# A minibinder at the active-site face of mycoredoxin 1

The target was mycoredoxin 1, a small thiol-disulfide oxidoreductase from actinomycetes. The site lay around its Cys-Pro-Phe-Cys motif, where exposed rings sit beside loops carrying charged side chains.

Target sequence: MSNEQHVTIYAADWCPFCQRLRKALDRTETPYALVDVEADEQASEWVKSVNNGDRIVPTVKYSDGTTATNPAASEVRRKLEELQG

Starting minibinder, 69 residues: SIERLKRLVRSMPKDKQLNIAMFFLQEGELPPELAEAFEGATEEDRERARRFFRRILAEREAEKAAAAR

Nobody measured binding here; all structures and outcomes came from a prediction model. Each round introduced substitutions into the parent sequence, meaning the best design so far, and was judged against it.

In the starting model, binder helix 2 ran across target Trp14, Phe17 and Arg55 to Val57. The loop after it reached target Pro16 and Arg20, while helix 4 met the target loop around Asp54.

## Helix 2 and the Trp14 surface

The first round, p.Asp15Pro/p.Lys16Ile/p.Arg60Met, was predicted to impair binding. In the parent sequence, Asp15 and Arg60 had formed salt bridges with target Arg55 and Asp54, and Lys16 had rested on target Trp14. The variant could not be placed reliably, so the lost charge pairs and proline's effect on the helix were only plausible causes.

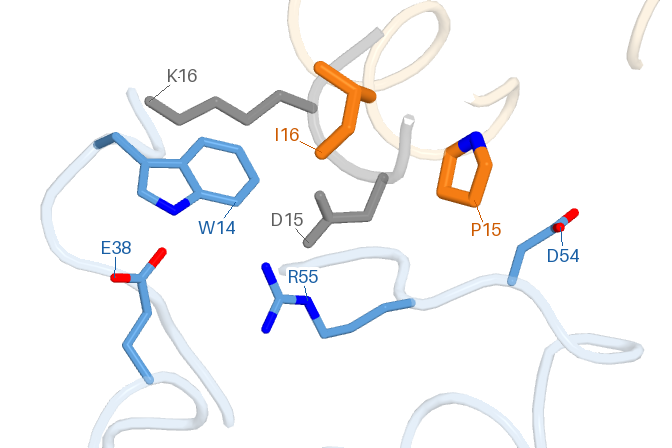
The p.Asp15Pro/p.Lys16Ile substitutions, with old side chains gray, new ones orange, and target Trp14, Glu38, Asp54 and Arg55 blue. These views use one predicted model apiece and draw its polar contacts as dashes; some don't hold up in repeat predictions, and the text doesn't count them.

With p.Lys16Arg/p.Ile20Tyr/p.Thr42Ser in the sequence, predicted affinity was higher. Binder Ile20 had lacked a steady partner, whereas Tyr20 lay against target Trp14 and Pro16 and hydrogen-bonded to the Trp14 backbone. Binder Arg16 stayed on that tryptophan, and Ser42 made no lasting contact. Elsewhere, binder Gln26 gained target Phe17 and Pro31 left target Pro16. The tyrosine seemed the likeliest contributor, though it was not tested alone. All three substitutions were carried forward.

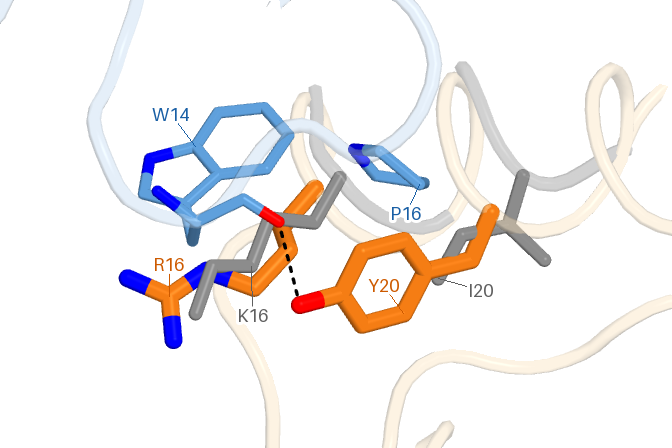
The p.Ile20Tyr/p.Lys16Arg substitutions beside target Trp14 and Pro16.

The model placed p.Arg16Leu below the new parent sequence. Leucine still touched target Trp14, but the binder shifted, and its Tyr20 lost both packing and hydrogen bonding to that residue. Arginine's long, flexible chain may have covered the indole in a way that the shorter, branched leucine could not without moving the helix.

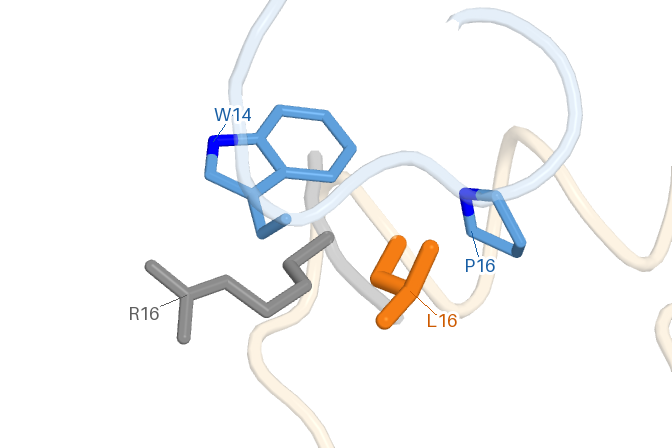
The p.Arg16Leu substitution with target Trp14 and Pro16.

## The middle of helix 2 and its flanks

Introducing p.Asn19Gln/p.Met22Trp/p.Glu29Asp gave looser modelled binding. Binder Asn19 had hydrogen-bonded to the backbone of target Arg55 and Val57, and the longer glutamine kept only the Val57 bond. Binder Trp22 remained on target Ile56, while Asp29 lost the salt bridge to target Arg20, perhaps for want of reach. Binder Tyr20 also lost its hydrogen bond, leaving several possible causes.

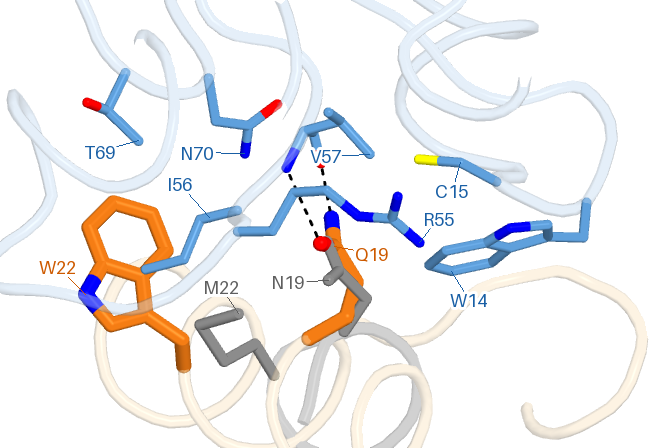
The p.Asn19Gln/p.Met22Trp substitutions among target residues including Trp14, Arg55, Ile56 and Val57.

For p.Leu18Tyr/p.Phe23Met, the computed interface was likely worse than that of the parent sequence. Binder Leu18 had leaned on target Asp54, and Phe23 on target Pro16, Phe17 and Arg20. No dependable pose emerged, though a flexible methionine might have replaced that broad ring poorly.

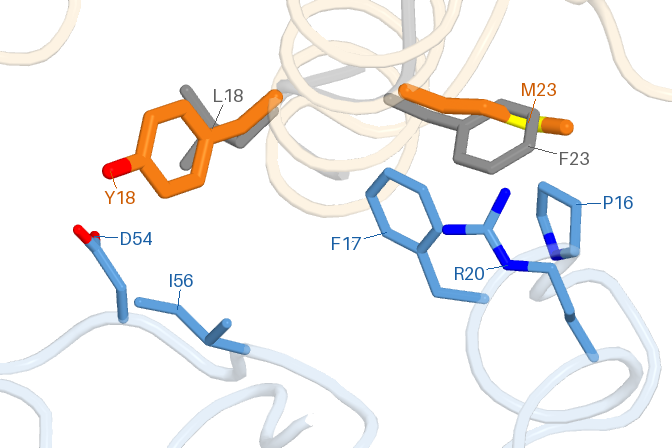
The p.Phe23Met/p.Leu18Tyr substitutions with target Pro16, Phe17, Arg20, Asp54 and Ile56.

Swapped into the parent sequence, p.Arg16Lys/p.Tyr20Trp weakened predicted binding. Both new side chains met target Trp14, and binder Trp20 also covered target Pro16, but the backbone hydrogen bond made by tyrosine disappeared. The cost could have come from losing the hydroxyl, the guanidinium group, or both.

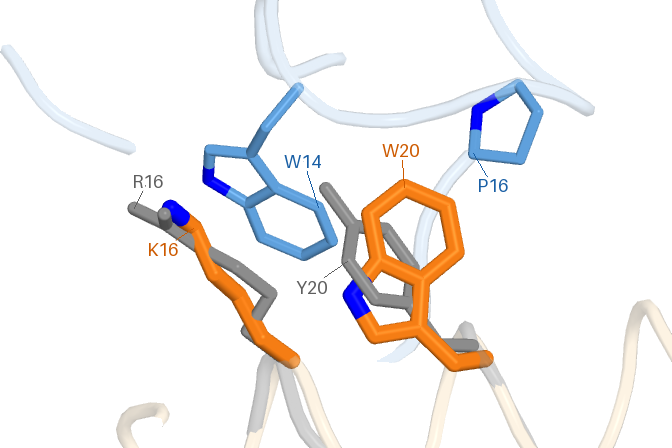
The p.Tyr20Trp/p.Arg16Lys substitutions next to target Trp14 and Pro16.

## The charged rim and Ile56

Once p.Asp15Gln/p.Met22Ala/p.Lys64Asn was in place, expected affinity was far lower. The substitutions removed the charges that had paired with target Arg55 and Asp54, along with most of the side chain covering target Ile56. The binder's position became too uncertain to say which loss mattered.

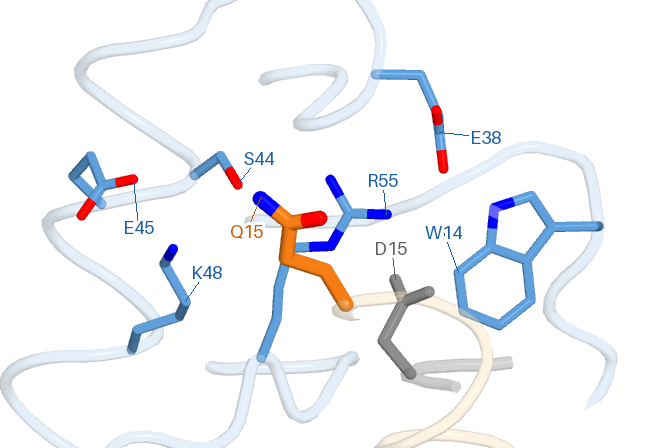
The p.Asp15Gln substitution with target residues including Trp14, Glu38 and Arg55.

The prediction put p.Asp15Thr/p.Gln26His/p.Arg60Glu far below the parent sequence. Binder Asp15 had paired with target Arg55, Gln26 had touched target Phe17, and Arg60 had held target Gly53 and Asp54. Glutamate at position 60 would probably repel that aspartate, but there was no trustworthy pose to check this against.

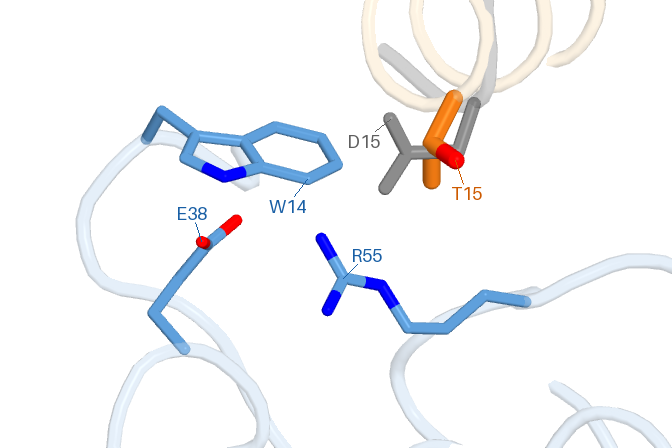
The p.Asp15Thr substitution, laid onto the earlier design's pose, with target Trp14, Glu38 and Arg55.

Introducing p.Arg16Leu/p.Glu27His loosened binding in the model. Binder Glu27 had formed a salt bridge with target Arg20, whereas histidine only grazed target Asn70. As with p.Arg16Leu alone, the binder moved and its Tyr20 came off target Trp14, suggesting that leucine again caused the shift.

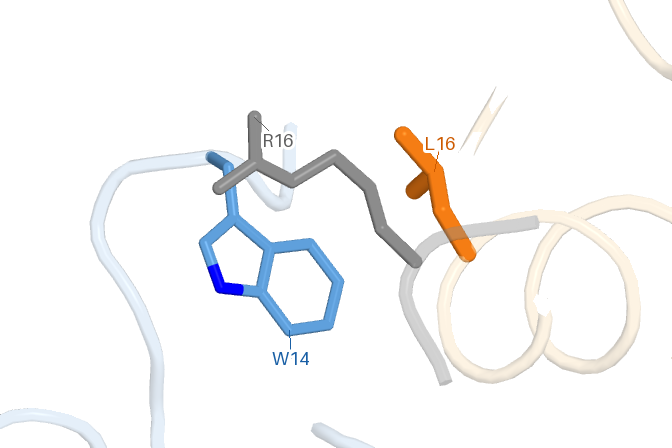
The p.Arg16Leu substitution beside target Trp14.

The computed interface for p.Met22Leu was likely about as good as that of the parent sequence, which was retained. Methionine had rested on target Ile56, while leucine merely brushed target Phe17. That Ile56 contact therefore looked dispensable.

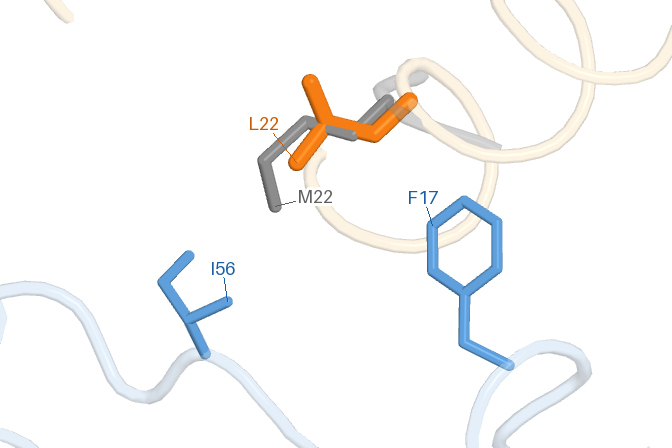
The p.Met22Leu substitution with target Phe17 and Ile56.

The p.Leu18Ile/p.Arg60Val pair was predicted to impair binding. Both original residues had touched target Asp54, and neither replacement found a steady partner. Valine could supply neither arginine's salt bridge nor its hydrogen bond to the target Gly53 backbone, which seemed the likelier cost.

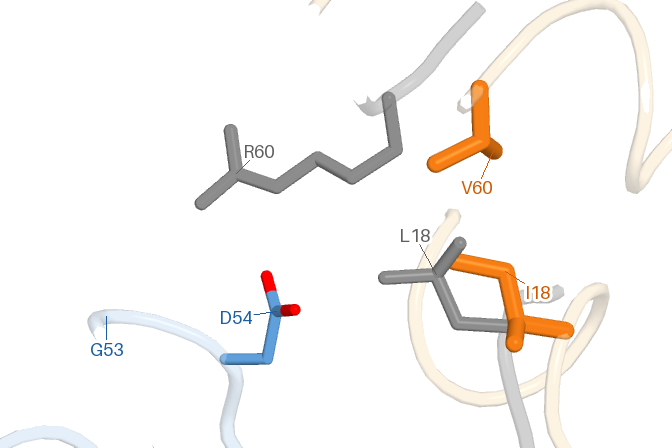
The p.Arg60Val/p.Leu18Ile substitutions with target Gly53 and Asp54.

With p.Asp15Tyr in the sequence, predicted affinity was far higher. Aspartate had paired with target Arg55 but also sat near the negative charge of target Glu38. Tyrosine packed against both and against target Trp14, and it hydrogen-bonded to Glu38. Relief of repulsion and a broader contact surface apparently outweighed the lost salt bridge and some losses elsewhere, including binder Leu18's contact with target Asp54. This variant became the parent sequence.

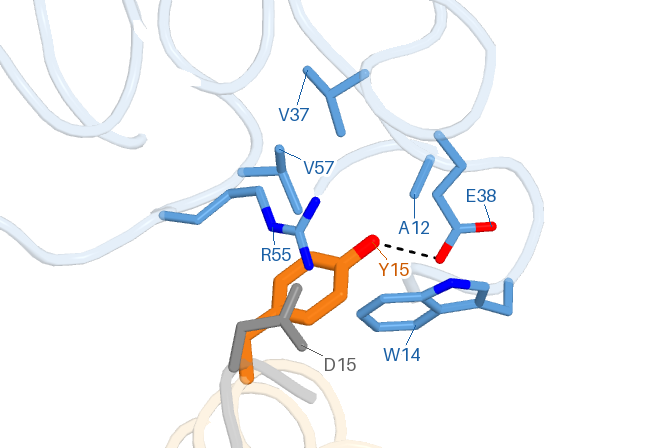
The p.Asp15Tyr substitution among target Ala12, Trp14, Val37, Glu38, Arg55 and Val57.

## Around target Pro16 and Phe17

The model ranked p.Val9Ile/p.Met22Arg above the parent sequence. Binder Met22 had by then settled on target Phe17, and arginine did the same. Position 9, in binder helix 1, had no steady target contact before or after. Binder Pro31 regained target Pro16, but the contacts did not clearly explain the gain. Both substitutions were kept.

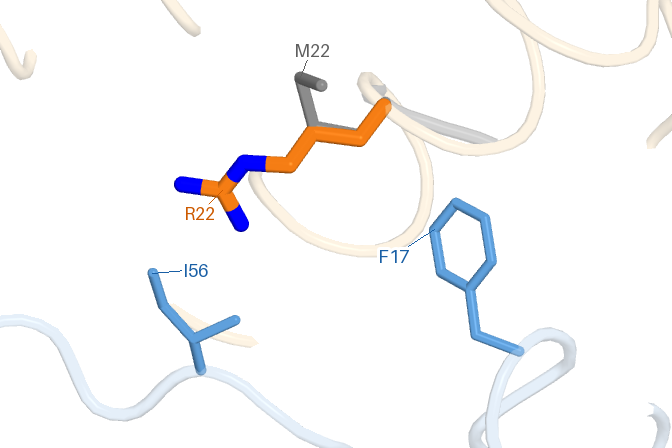
The p.Met22Arg substitution with target Phe17 and Ile56.

Introducing p.Arg22His/p.Arg60Ile gave looser predicted binding. Histidine preserved the contact with target Phe17. Binder Arg60, which in this parent sequence again bonded to target Gly53 as well as Asp54, gave way to an isoleucine that engaged neither. As with valine, losing those polar links was a reasonable explanation.

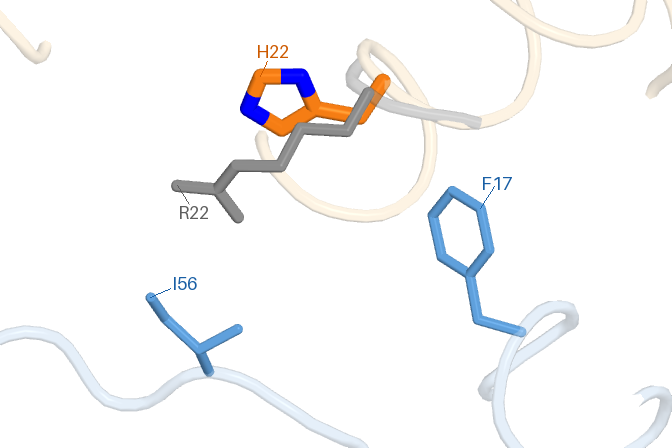
The p.Arg22His substitution beside target Phe17 and Ile56.

For p.Tyr20Ala/p.Pro31Trp, the modelled interface was likely far worse than that of the parent sequence. Alanine gave up tyrosine's packing on target Trp14 and Pro16, and binder residue 31 exchanged target Pro16 for Trp14. A large ring offered from the loop apparently could not make up for the packing removed.

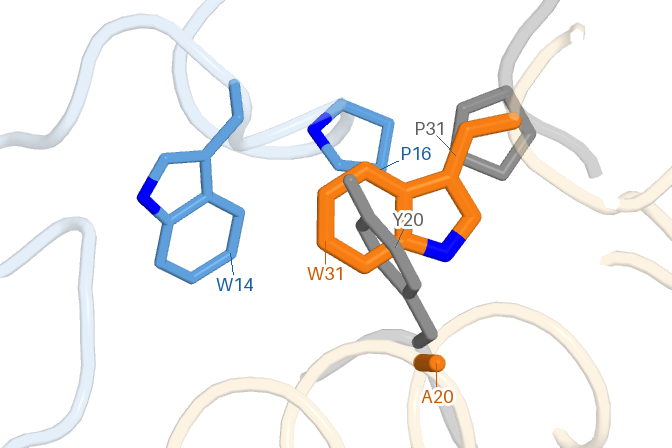
The p.Pro31Trp/p.Tyr20Ala substitutions with target Trp14 and Pro16.

## The Val57 backbone and its surroundings

On its own, p.Asn19His sharply impaired predicted binding. Histidine touched target Trp14, Cys15, Pro16, Phe17 and Val57, yet lacked asparagine's hydrogen bond to the Val57 backbone. A small, well-placed amide seemed to matter more here than wider contact.

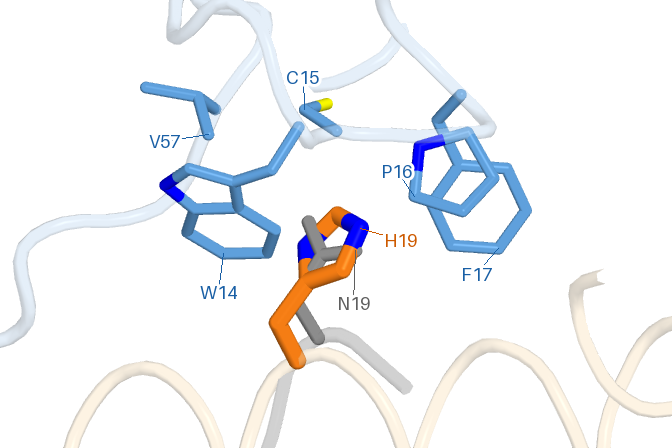
The p.Asn19His substitution among target Trp14, Cys15, Pro16, Phe17 and Val57.

Once p.Tyr15Asp/p.Arg16Gln/p.Phe23Trp was present, expected affinity was far lower. Binder Asp15 recovered its salt bridge to target Arg55 but again faced target Glu38. Binder Gln16 and Trp23 kept their predecessors' partners, while Tyr20 slipped off target Trp14. Given the earlier single substitution at position 15, the reversal probably explained much of the fall.

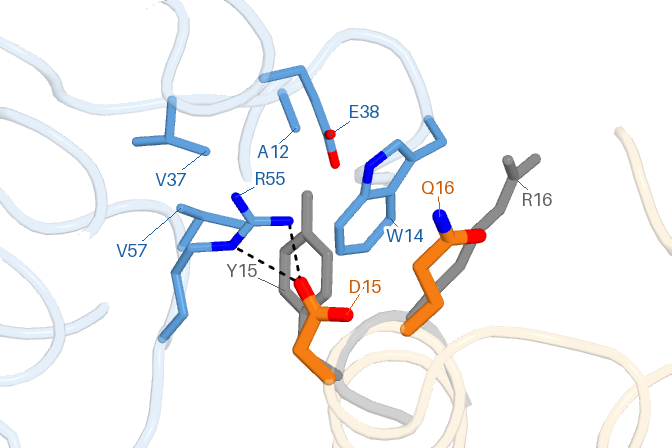
The p.Tyr15Asp/p.Arg16Gln substitutions with target residues including Trp14, Glu38 and Arg55.

The prediction placed p.Phe23Met/p.Arg60Gly/p.Lys64Ser far below the parent sequence. Gone were the ring that had covered target Pro16 and Phe17 and the positive charges facing target Asp54, and glycine may also have loosened helix 4. The model found no convincing placement, and these effects could not be separated.

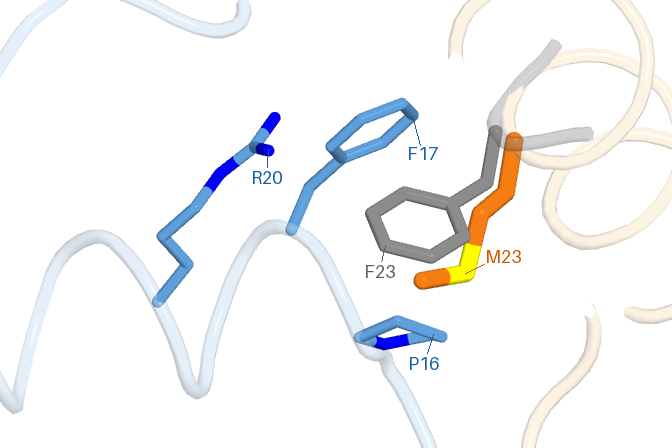
The p.Phe23Met substitution with target Pro16, Phe17 and Arg20.

## The whole interface

The best design carried p.Val9Ile/p.Asp15Tyr/p.Lys16Arg/p.Ile20Tyr/p.Met22Arg/p.Thr42Ser. It had a confidently modelled interface and was predicted to bind far better than the starting design.

Final sequence: SIERLKRLIRSMPKYRQLNYARFFLQEGELPPELAEAFEGASEEDRERARRFFRRILAEREAEKAAAAR

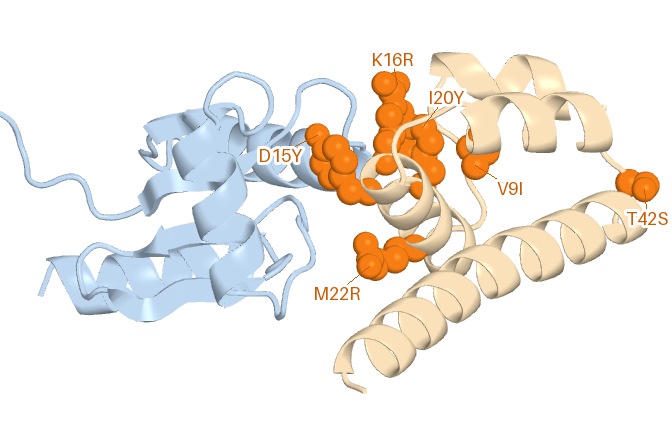
The whole final complex, with the target pale blue, the binder pale orange, and side chains that differ from the start as orange spheres.

The predictions favored aromatic side chains along binder helix 2, covering target Trp14, Pro16 and Phe17. The clearest case was binder Tyr15, which offered target Glu38 a hydrogen bond in place of a like charge. Binder Tyr20 and Phe23 were also preferred, though on evidence from combined substitutions. Single substitutions supported the binder's long Arg16 over target Trp14 and its compact Asn19 against the target Val57 backbone. Binder position 22 was more tolerant, accommodating methionine, leucine or arginine.

At the rim, the favored designs kept complementary charges, with binder Arg60 and Lys64 facing target Asp54 and binder Glu27 facing target Arg20, although none was tested alone. On the binder, the predictions argued against an acid at position 15, leucine at 16, bulkier residues at 19, removing the rings at 20 or 23, and giving up the positive charge at 60.